Engineer: The surface this nanobody covers is a mostly helical patch on a tautomerase family protein from Nicoliella spurrieriana.

Target: MPLMRIDVIKGHDEQYLKDLLEVSYQTMLDTFGIPNGDRYQVLTQHEPFEMNILDSGLGIERSRDVVVFQITTRSRNVSQKRAYYDLLAKGLQEKIGLDPKNLLVSLSTNGDADWSFGYGKAQFVDGPLH

Starting nanobody: QVQLVESGGGLVQAGGSLRLSCAASESIFSNRIIGWFRQAPGPEREFVATIGRRLGLTYYRNSVKGRFTISRDNAKNTVYLQMNNMKPEDTAVYYCAAGENLLTEDPDENAYWGQGTQVTVSS

Predicted structure:
């Protein structure tokens, strides 16, 4: 049940953004072993001054096409995470022309007790989710 | 009985090439990740390569990157593993798999597997 927060700078058309969301979801299906239809994405478009995504000495100079993914999910192994980073970059470059330098991904791992999908219930702890 | 059928295994000299094929019905290949795994003498089967569902994105074990290429022909319901610049360490039984979760710790659960094809690389 990964939850994605996706932040972009304003200026892309609706089809570009729909393709961004679709590629990121389909890549997660291929790498994280989630059920089809297990889709939780929140996209936010920002004024340019609201996103300051610089480089920490890696030699990466980002453009206005920068995309930040913040993904909260229960535990995944290193191979699944590496595959997601690699295939998301490839998929976005192929589908929407995103330069991989503009793709930033951060995952946060949480547990069963950290989710409520509705009704004030903890569906991983109390069921029916596992 | 539903099965994946591997072919193309055999004996090759180091530095040589082989192409493996994996064929199955459309119902197996439809909307599934397809992958290649291998097992040398020993208990563990190891990941080699996968090709994704809709986007067809490919992912490789680091030790085969740049030497092996996975590809998919949907018209023939066939996946290929082109193995170039082969090394003795590539000697193993190669298995094709189709499933929804092939990169997990235990990919055997809920996946379709072939019978395997032997690949032997001589020095």
């Amino acid at each position: 049940m990964p939850l994605m927060r996706i932040d972009v700078i304003k200026g892309h058309d609706e089809q570009y953004l729909k393709d961004l969301l679709e590629v990121s979801y389909q890549t997660m299906l291929d790498t994280f072993g989630i059920p089809n239809g297990d889709r939780y994405q929140v996209l936010t478009q920002h004024e340019p001054f609201e996103m300051n995504i610089l480089d920490s000495g890696l030699g990466i100079e980002r453009s206005r096409d920068v995309v930040v993914f913040q993904i909260t999910t229960r535990s995944r192994n290193v191979s699944q995470k590496r595959a997601y980073y690699d295939l998301l970059a490839k998929g976005l470059q192929e589908k929407i022309g995103l330069d991989p330098k503009n793709l930033l991904v951060s995952l946060s791992t949480n547990g069963d007790a950290d989710w409520s999908f509705g009704y004030g219930k903890a569906q991983f702890v109390d069921g029916p989710l596992h | 009985q539903v099965q994946l059928v591997e072919s193309g295994g055999g004996l090759v000299q180091a530095g040589g090439s082989l192409r493996l094929s994996c064929a199955a019905s459309e119902s197996i290949f439809s909307n599934r990740i397809i992958g290649w795994f291998r097992q040398a003498p020993g208990p563990e089967r190891e990941f080699v390569a996968t090709i994704g569902r809709r986007l067809g994105l490919t992912y490789y074990r680091n030790s085969v990157k740049g030497r092996f290429t996975i590809s998919r022909d949907n018209a023939k319901n066939t996946v290929y593993l082109q193995m170039n610049n082969m090394k003795p360490e590539d000697t193993a039984v190669y298995y094709c798999a189709a499933g929804e979760n092939l990169l997990t710790e235990d990919p055997d659960e809920n996946a379709y597997w072939g019978q395997g094809t032997q690949v032997t690389v001589s020095s």

How does the nanobody sit there?

Analyst: The structures and outcomes here are all predictions, with no measured affinities behind them. Numbering runs sequentially along each chain, without an antibody scheme. In CDR2, Arg53 and Arg54 form salt bridges with target Asp30 and Glu22 respectively, while Leu55, Leu57 and Tyr59 lie against the helices. CDR1 and CDR3 touch the target between Asp30 and Gly33.

Engineer: What does Gly52Leu/Leu102Val do?

Analyst: It is predicted to be strongly beneficial and becomes the running best. In CDR2, Gly52 only grazes target Asp30, whereas leucine rests against Asp30 and Leu87, plausibly filling empty space. In CDR3, Leu102 has no lasting contact, but valine meets target Thr31 and Ala83 and forms a backbone hydrogen bond with Asp30. The pose shifts, and Arg54 trades its Glu22 salt bridge for hydrogen bonds to Gln26 and Asp30. Neither substitution can be credited alone.

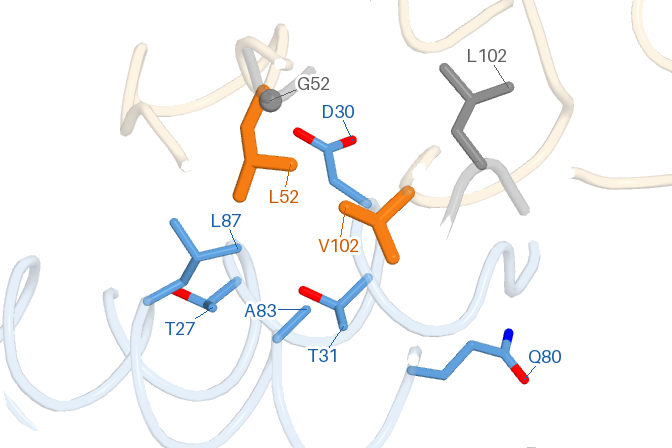
Gly52Leu/Leu102Val near target Asp30, Thr31, Ala83 and Leu87, with old side chains gray, new ones orange and target residues blue. These views use one predicted model apiece and draw its polar contacts as dashes; some don't hold up in repeat predictions, and the text doesn't count them.

Engineer: And Arg54His/Leu55Ile/Thr104Gln?

Analyst: The predicted effect is strongly negative, with no reliable pose. Histidine is shorter and mostly uncharged, so it may not replace Arg54's salt bridge to target Asp30. Isoleucine changes the shape that Leu55 presents to target Val23 and Gln26. Thr104, in CDR3, has little contact to lose.

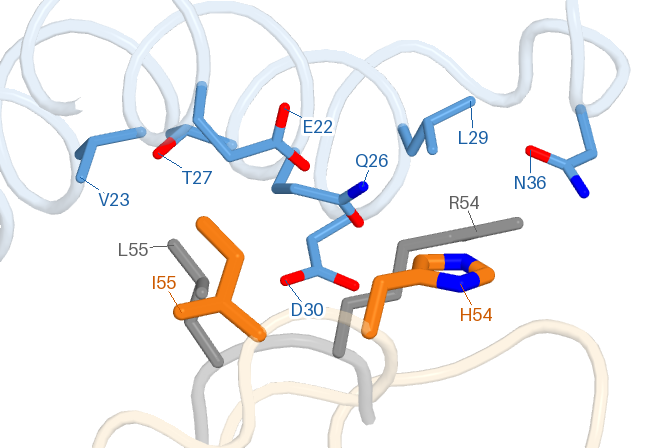
Arg54His and Leu55Ile near target Val23, Gln26 and Asp30.

Engineer: What about Val102Ser/Glu105Gly in CDR3?

Analyst: That is predicted to be highly deleterious, and the binder cannot be placed with confidence. Serine offers less nonpolar surface to target Thr31 and Ala83, and glycine lacks the side chain with which Glu105 can hydrogen-bond to target Ser79.

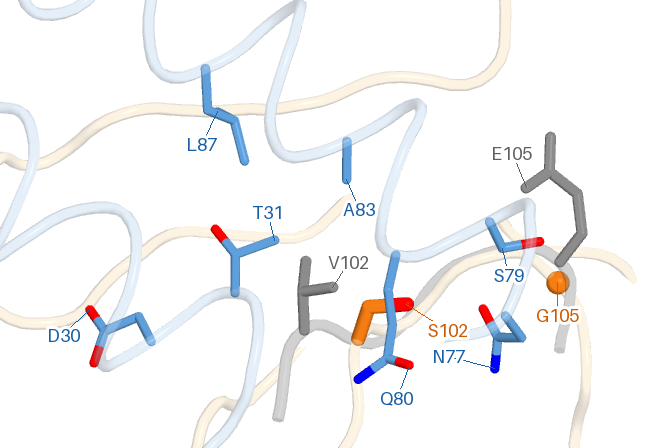
Val102Ser/Glu105Gly near target Thr31, Ser79 and Ala83.

Engineer: How does Leu57Asp/Val102Ile fare?

Analyst: Its predicted effect is sharply negative, leaving the pose uncertain. Leu57 covers target Leu87 and Gly91, where burying a charge would probably be costly. Isoleucine also adds bulk at Val102's contact with Thr31 and Ala83.

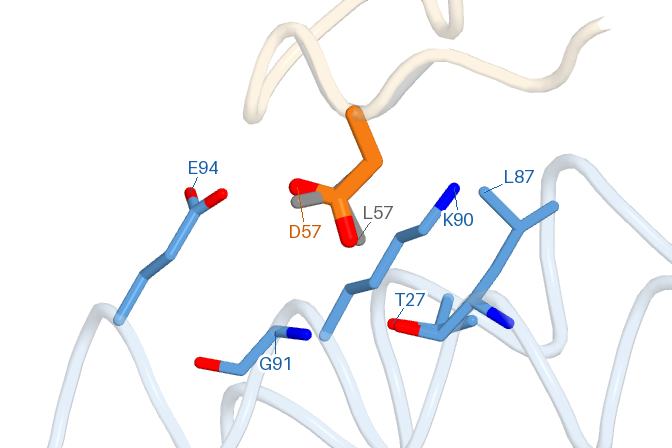
Leu57Asp near target Leu87, Lys90, Gly91 and Glu94.

Engineer: Suppose we take Ile33Leu/Arg54Lys/Asn101Leu.

Analyst: It is predicted to be very deleterious, with no dependable docking. In the running best, CDR1's Ile33 touches target Asp30, Arg54 bonds to Gln26 and Asp30, and CDR3's Asn101 touches Phe32. Lysine keeps the charge, and the contacts do not reveal which substitution is responsible.

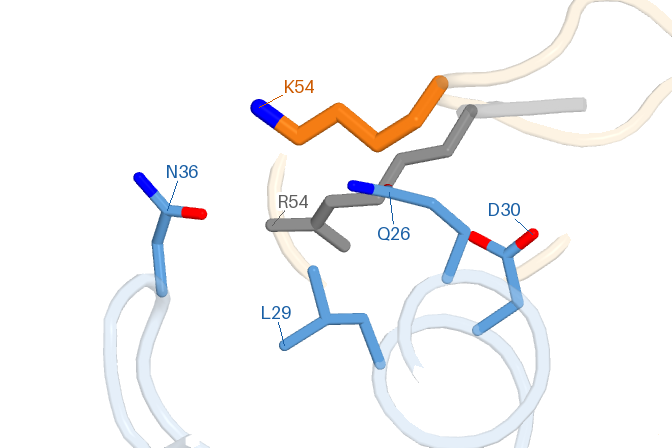
Arg54Lys near target Gln26, Leu29 and Asp30.

Engineer: And Ile33Pro/Asn101Gly?

Analyst: The predicted effect is strongly negative, and no clear pose emerges. Beyond altering the contacts with target Asp30 and Phe32, proline restricts the backbone and glycine loosens it, so loop shape may suffer.

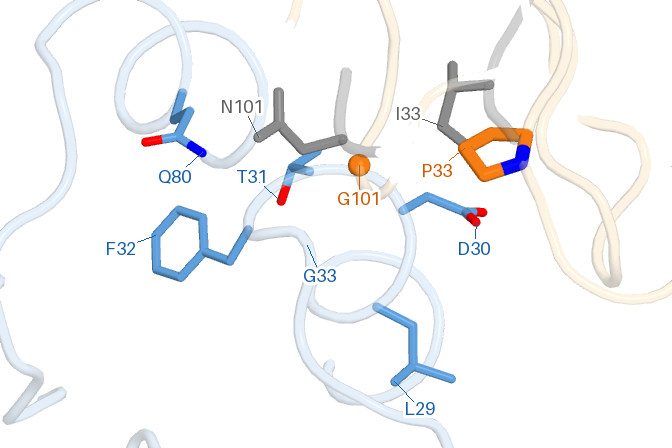
Ile33Pro/Asn101Gly near target Asp30, Phe32 and Gly33.

Engineer: What comes of Ile33Val/Leu52Ile/Leu55Ile?

Analyst: This variant is predicted to be severely deleterious, without a trustworthy pose. Valine trims the side chain touching target Asp30. Isoleucine branches closer to the backbone than leucine, which may spoil the fit of position 52 against target Asp30 and Leu87, or of 55 against Val23 and Gln26.

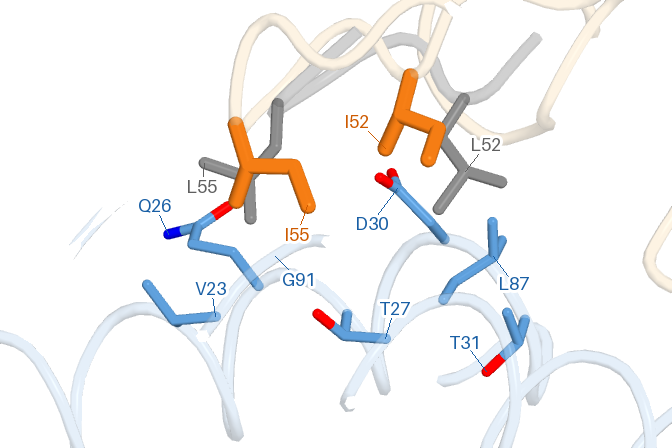
Leu52Ile and Leu55Ile near target Val23, Gln26, Asp30 and Leu87.

Engineer: How about Tyr59Phe/Val102Gln?

Analyst: The predicted effect is heavily negative, and the placement is unresolved. Phenylalanine keeps the ring that Tyr59 lays on target Ala83, Asp86 and Leu87, dropping only the hydroxyl. Putting a longer, polar glutamine against Thr31 and Ala83 seems the greater disruption, though the two are not separated.

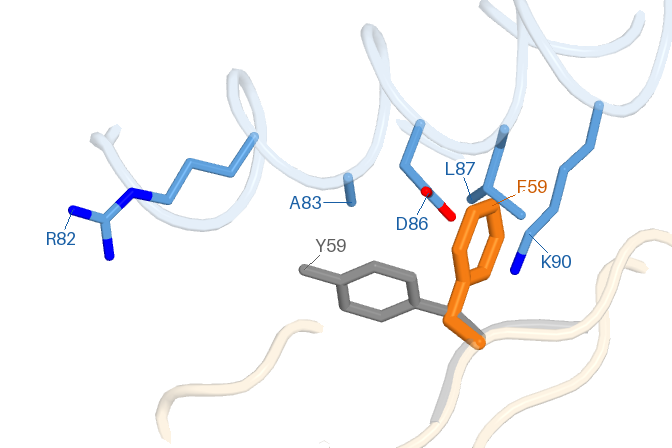
Tyr59Phe near target Ala83, Asp86 and Leu87.

Engineer: What does Ile33Val/Arg54Lys/Asn101Gly give?

Analyst: It is predicted to be beneficial, and all three carry into the running best. Val33 still touches target Asp30, but Lys54 loses arginine's bonds to Gln26 and Asp30, and Gly101 only skims Phe32. Meanwhile Leu52 gains contact with target Thr27, Arg53 with Asp30, and Leu57 with Lys90, suggesting that CDR2 settles more closely. Each substitution also appears in a deleterious variant, so the combination seems to matter.

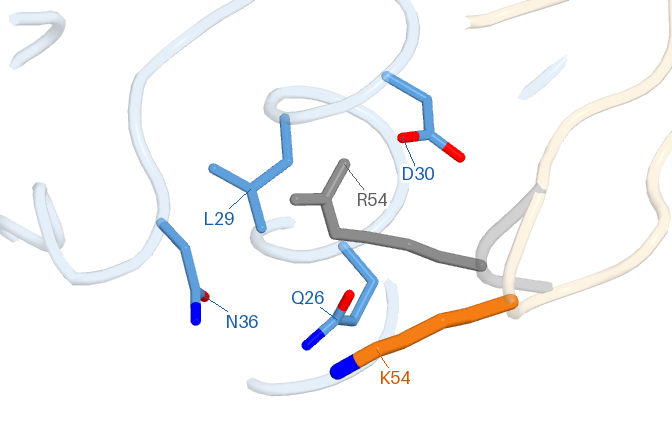
Arg54Lys beside target Gln26, Leu29 and Asp30.

Engineer: From there, what of Leu52Gly/Thr58Ala/Gly99Ala?

Analyst: The predicted effect is strongly negative. Gly52 gives up leucine's packing against target Thr27, Asp30 and Leu87, and Ala58 lacks Thr58's backbone hydrogen bond to Lys90. Position 99, in CDR3, makes no stable contact either way. Val102 also loses its backbone bond to target Asp30, so emptying position 52 may unsettle its neighbours.

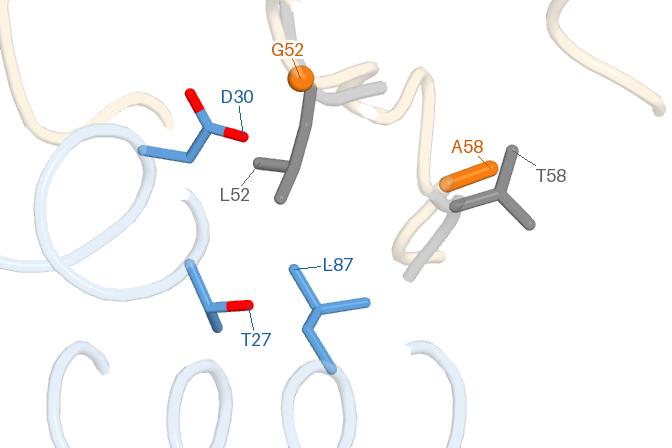
Leu52Gly and Thr58Ala with target Thr27, Asp30 and Leu87.

Engineer: And Leu103Pro/Pro107Ser in CDR3?

Analyst: Here the predicted effect is positive, and the pair joins the running best. Neither position holds a steady target contact before or after. However, Val102 gains a backbone hydrogen bond to target Gln80, and Thr104 now rests on Asn77 and Gln80. Relocating the proline may reshape the loop to present those residues better.

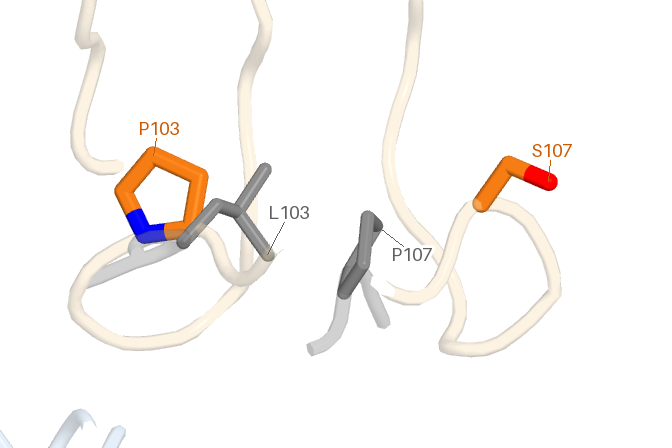
Leu103Pro/Pro107Ser, with no target residue near enough to draw.

Engineer: What happens with Leu52Tyr/Val102Ile?

Analyst: It is predicted to be highly deleterious, with no credible pose. Tyrosine may be too large for Leu52's space among target Thr27, Asp30 and Leu87. Isoleucine could also disturb Val102's backbone bonds to Asp30, Thr31 and Gln80.

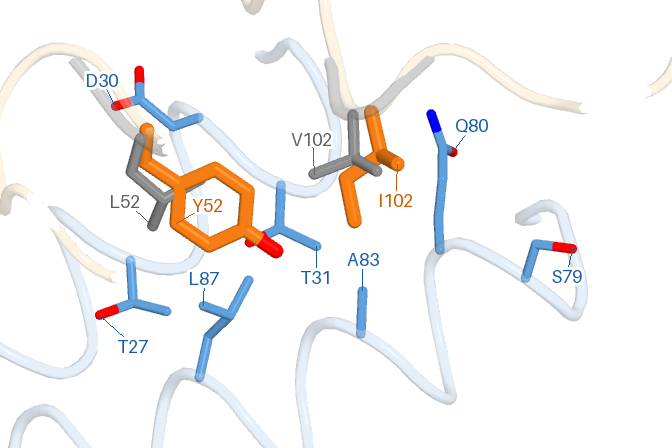
Leu52Tyr/Val102Ile near target Thr27, Asp30, Thr31 and Leu87.

Engineer: And Thr58Leu/Gly101Tyr/Val102Ile?

Analyst: The predicted effect is strongly negative. Tyr101 adds packing on target Phe32, Gly33 and Gln80, but Leu58 loses the backbone bond to Lys90. Ile102 keeps the bond to Asp30 and touches Ala83, while losing the bonds to Thr31 and Gln80. Thr104 leaves target Asn77 and Gln80 too. The added bulk seems to displace more useful contacts than it creates.

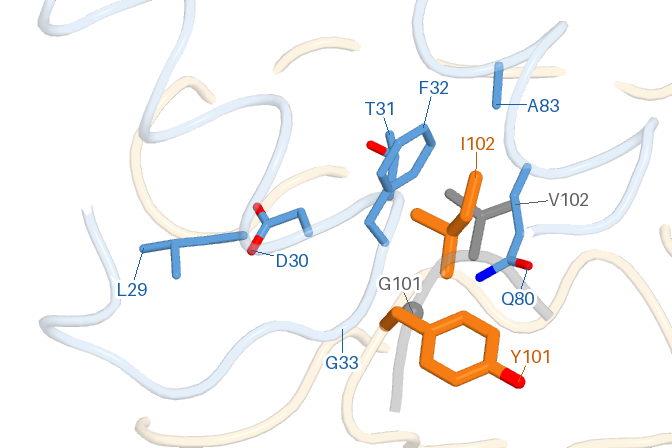
Gly101Tyr and Val102Ile near target Thr31, Phe32, Gly33 and Gln80.

Engineer: What about Gly99Ala/Asp106Glu?

Analyst: That is predicted to be neutral, so the running best stays. Ala99 remains off the interface. Unlike aspartate, the longer Glu106 reaches target Asn77 and hydrogen-bonds to Ser79. But Val102 loses its bond to Gln80 and Thr104 its contact with Asn77, which may cancel the gain.

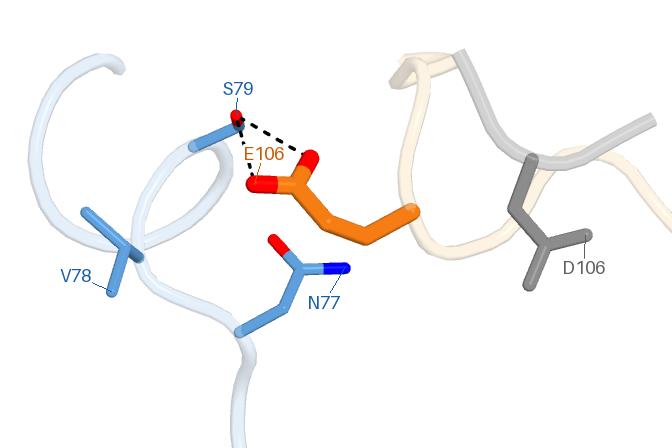
Asp106Glu near target Asn77, Val78 and Ser79.

Engineer: How does Leu57Gln/Gly101Pro compare?

Analyst: It is predicted to be severely deleterious, and the docking becomes uncertain. Glutamine puts a polar group where Leu57 covers target Leu87, Lys90 and Gly91. Gly101 makes only glancing contacts, but proline could constrain the backbone beside Val102's hydrogen bonds.

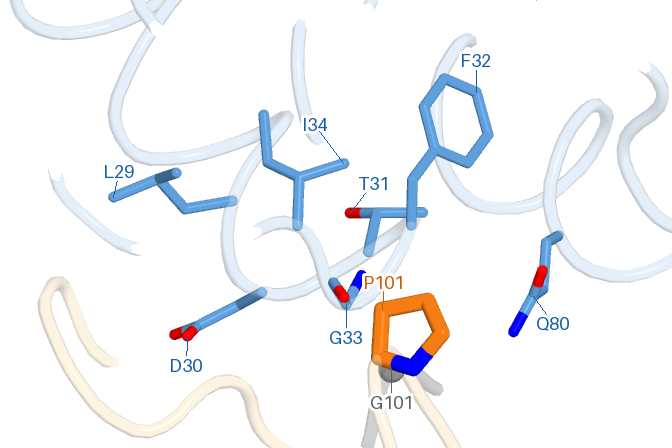
Gly101Pro near target Asp30, Thr31, Phe32 and Gln80.

Engineer: And Leu55Phe/Gly101Asp?

Analyst: A large negative effect is predicted, with no settled pose. Phenylalanine may overfill Leu55's place against target Val23, Gln26 and Thr27, while aspartate at 101 could be repelled by target Asp30.

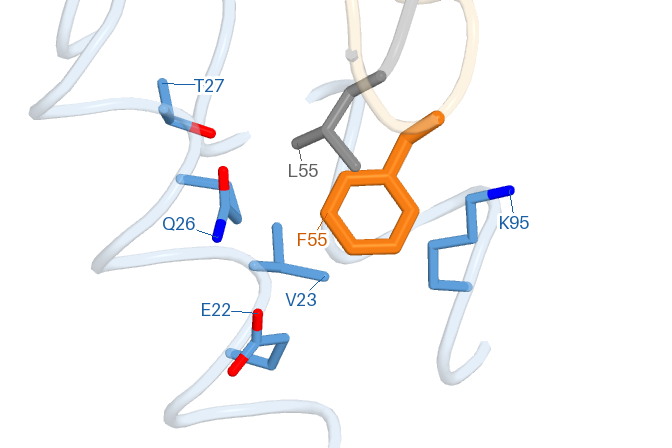
Leu55Phe near target Val23, Gln26 and Thr27.

Engineer: What does Leu52Asp/Arg53Lys/Glu105Leu do?

Analyst: The predicted effect is steeply negative, and no pose is convincing. Asp52 replaces leucine's packing with a like charge beside target Asp30. Lysine may not reproduce the geometry of Arg53's salt bridge to that residue, and leucine's side chain cannot hydrogen-bond to target Ser79 as glutamate can.

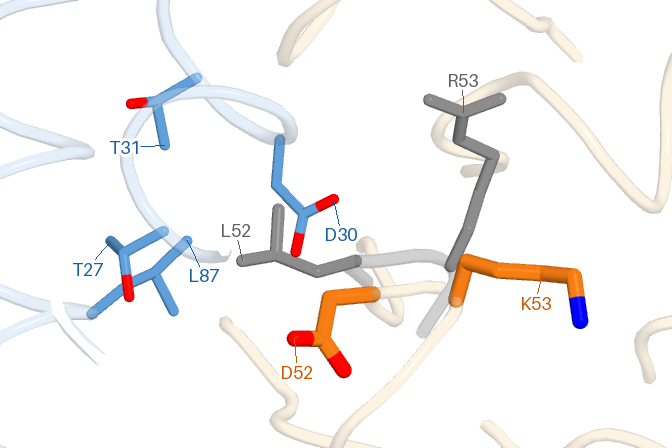
Leu52Asp and Arg53Lys near target Thr27, Asp30 and Leu87.

Engineer: And Arg53Tyr/Leu57Ala/Thr104Tyr?

Analyst: It is predicted to be strongly deleterious, with no reliable placement. Tyr53 cannot form the salt bridge to target Asp30, Ala57 offers less cover for Leu87, and Tyr104 may crowd Asn77 and Gln80, where threonine fits.

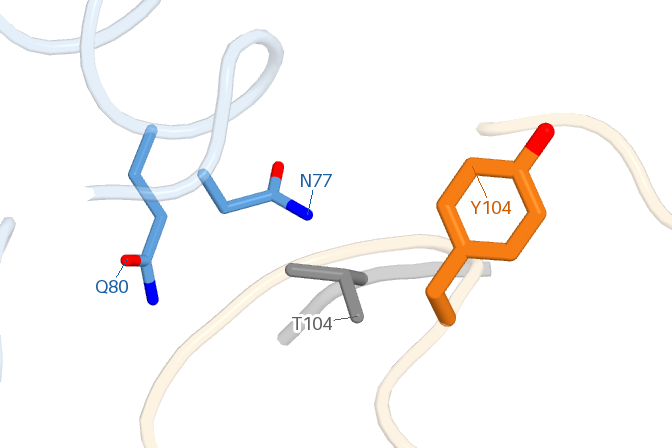
Thr104Tyr near target Asn77 and Gln80.

Engineer: Which design is best overall?

Analyst: The one carrying Ile33Val/Gly52Leu/Arg54Lys/Asn101Gly/Leu102Val/Leu103Pro/Pro107Ser. Its predicted gain over the start is large, and its interface is modelled with confidence.

Final nanobody: QVQLVESGGGLVQAGGSLRLSCAASESIFSNRVIGWFRQAPGPEREFVATILRKLGLTYYRNSVKGRFTISRDNAKNTVYLQMNNMKPEDTAVYYCAAGEGVPTEDSDENAYWGQGTQVTVSS

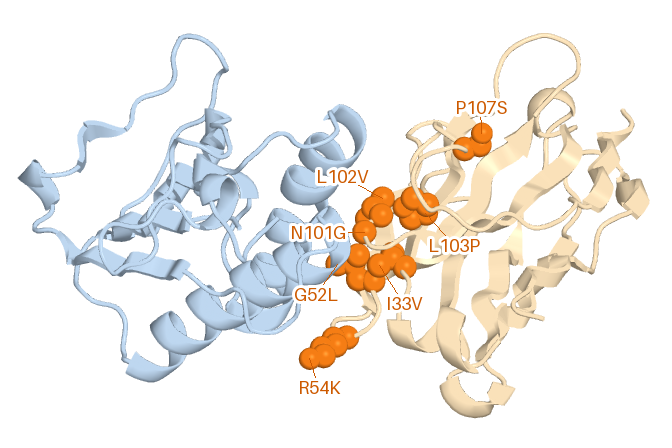
The final complex, with the target pale blue, the binder pale orange and side chains that differ from the start as orange spheres.

Engineer: So what does this target want from a binder?

Analyst: The predictions favor leucines at binder positions 52, 55 and 57, covering the target's helices around Val23, Thr27 and Leu87, with Tyr59 alongside and Thr58's backbone bonded to Lys90. Target Asp30 is the hub, meeting Val33, Leu52, the positive charge of Arg53 and the backbone of Val102. In CDR3 they favor a compact valine at 102, glycine at 101 alongside Val33 and Lys54, and a loop that brings Thr104 and Glu105 to target Asn77, Gln80 and Ser79.

Since every variant combines substitutions, the rules for single positions remain inferences. The predictions argue against shrinking, enlarging, rebranching or adding polarity to the three leucines, replacing Arg53, placing acids near target Asp30, and adding bulk at binder positions 101 and 102.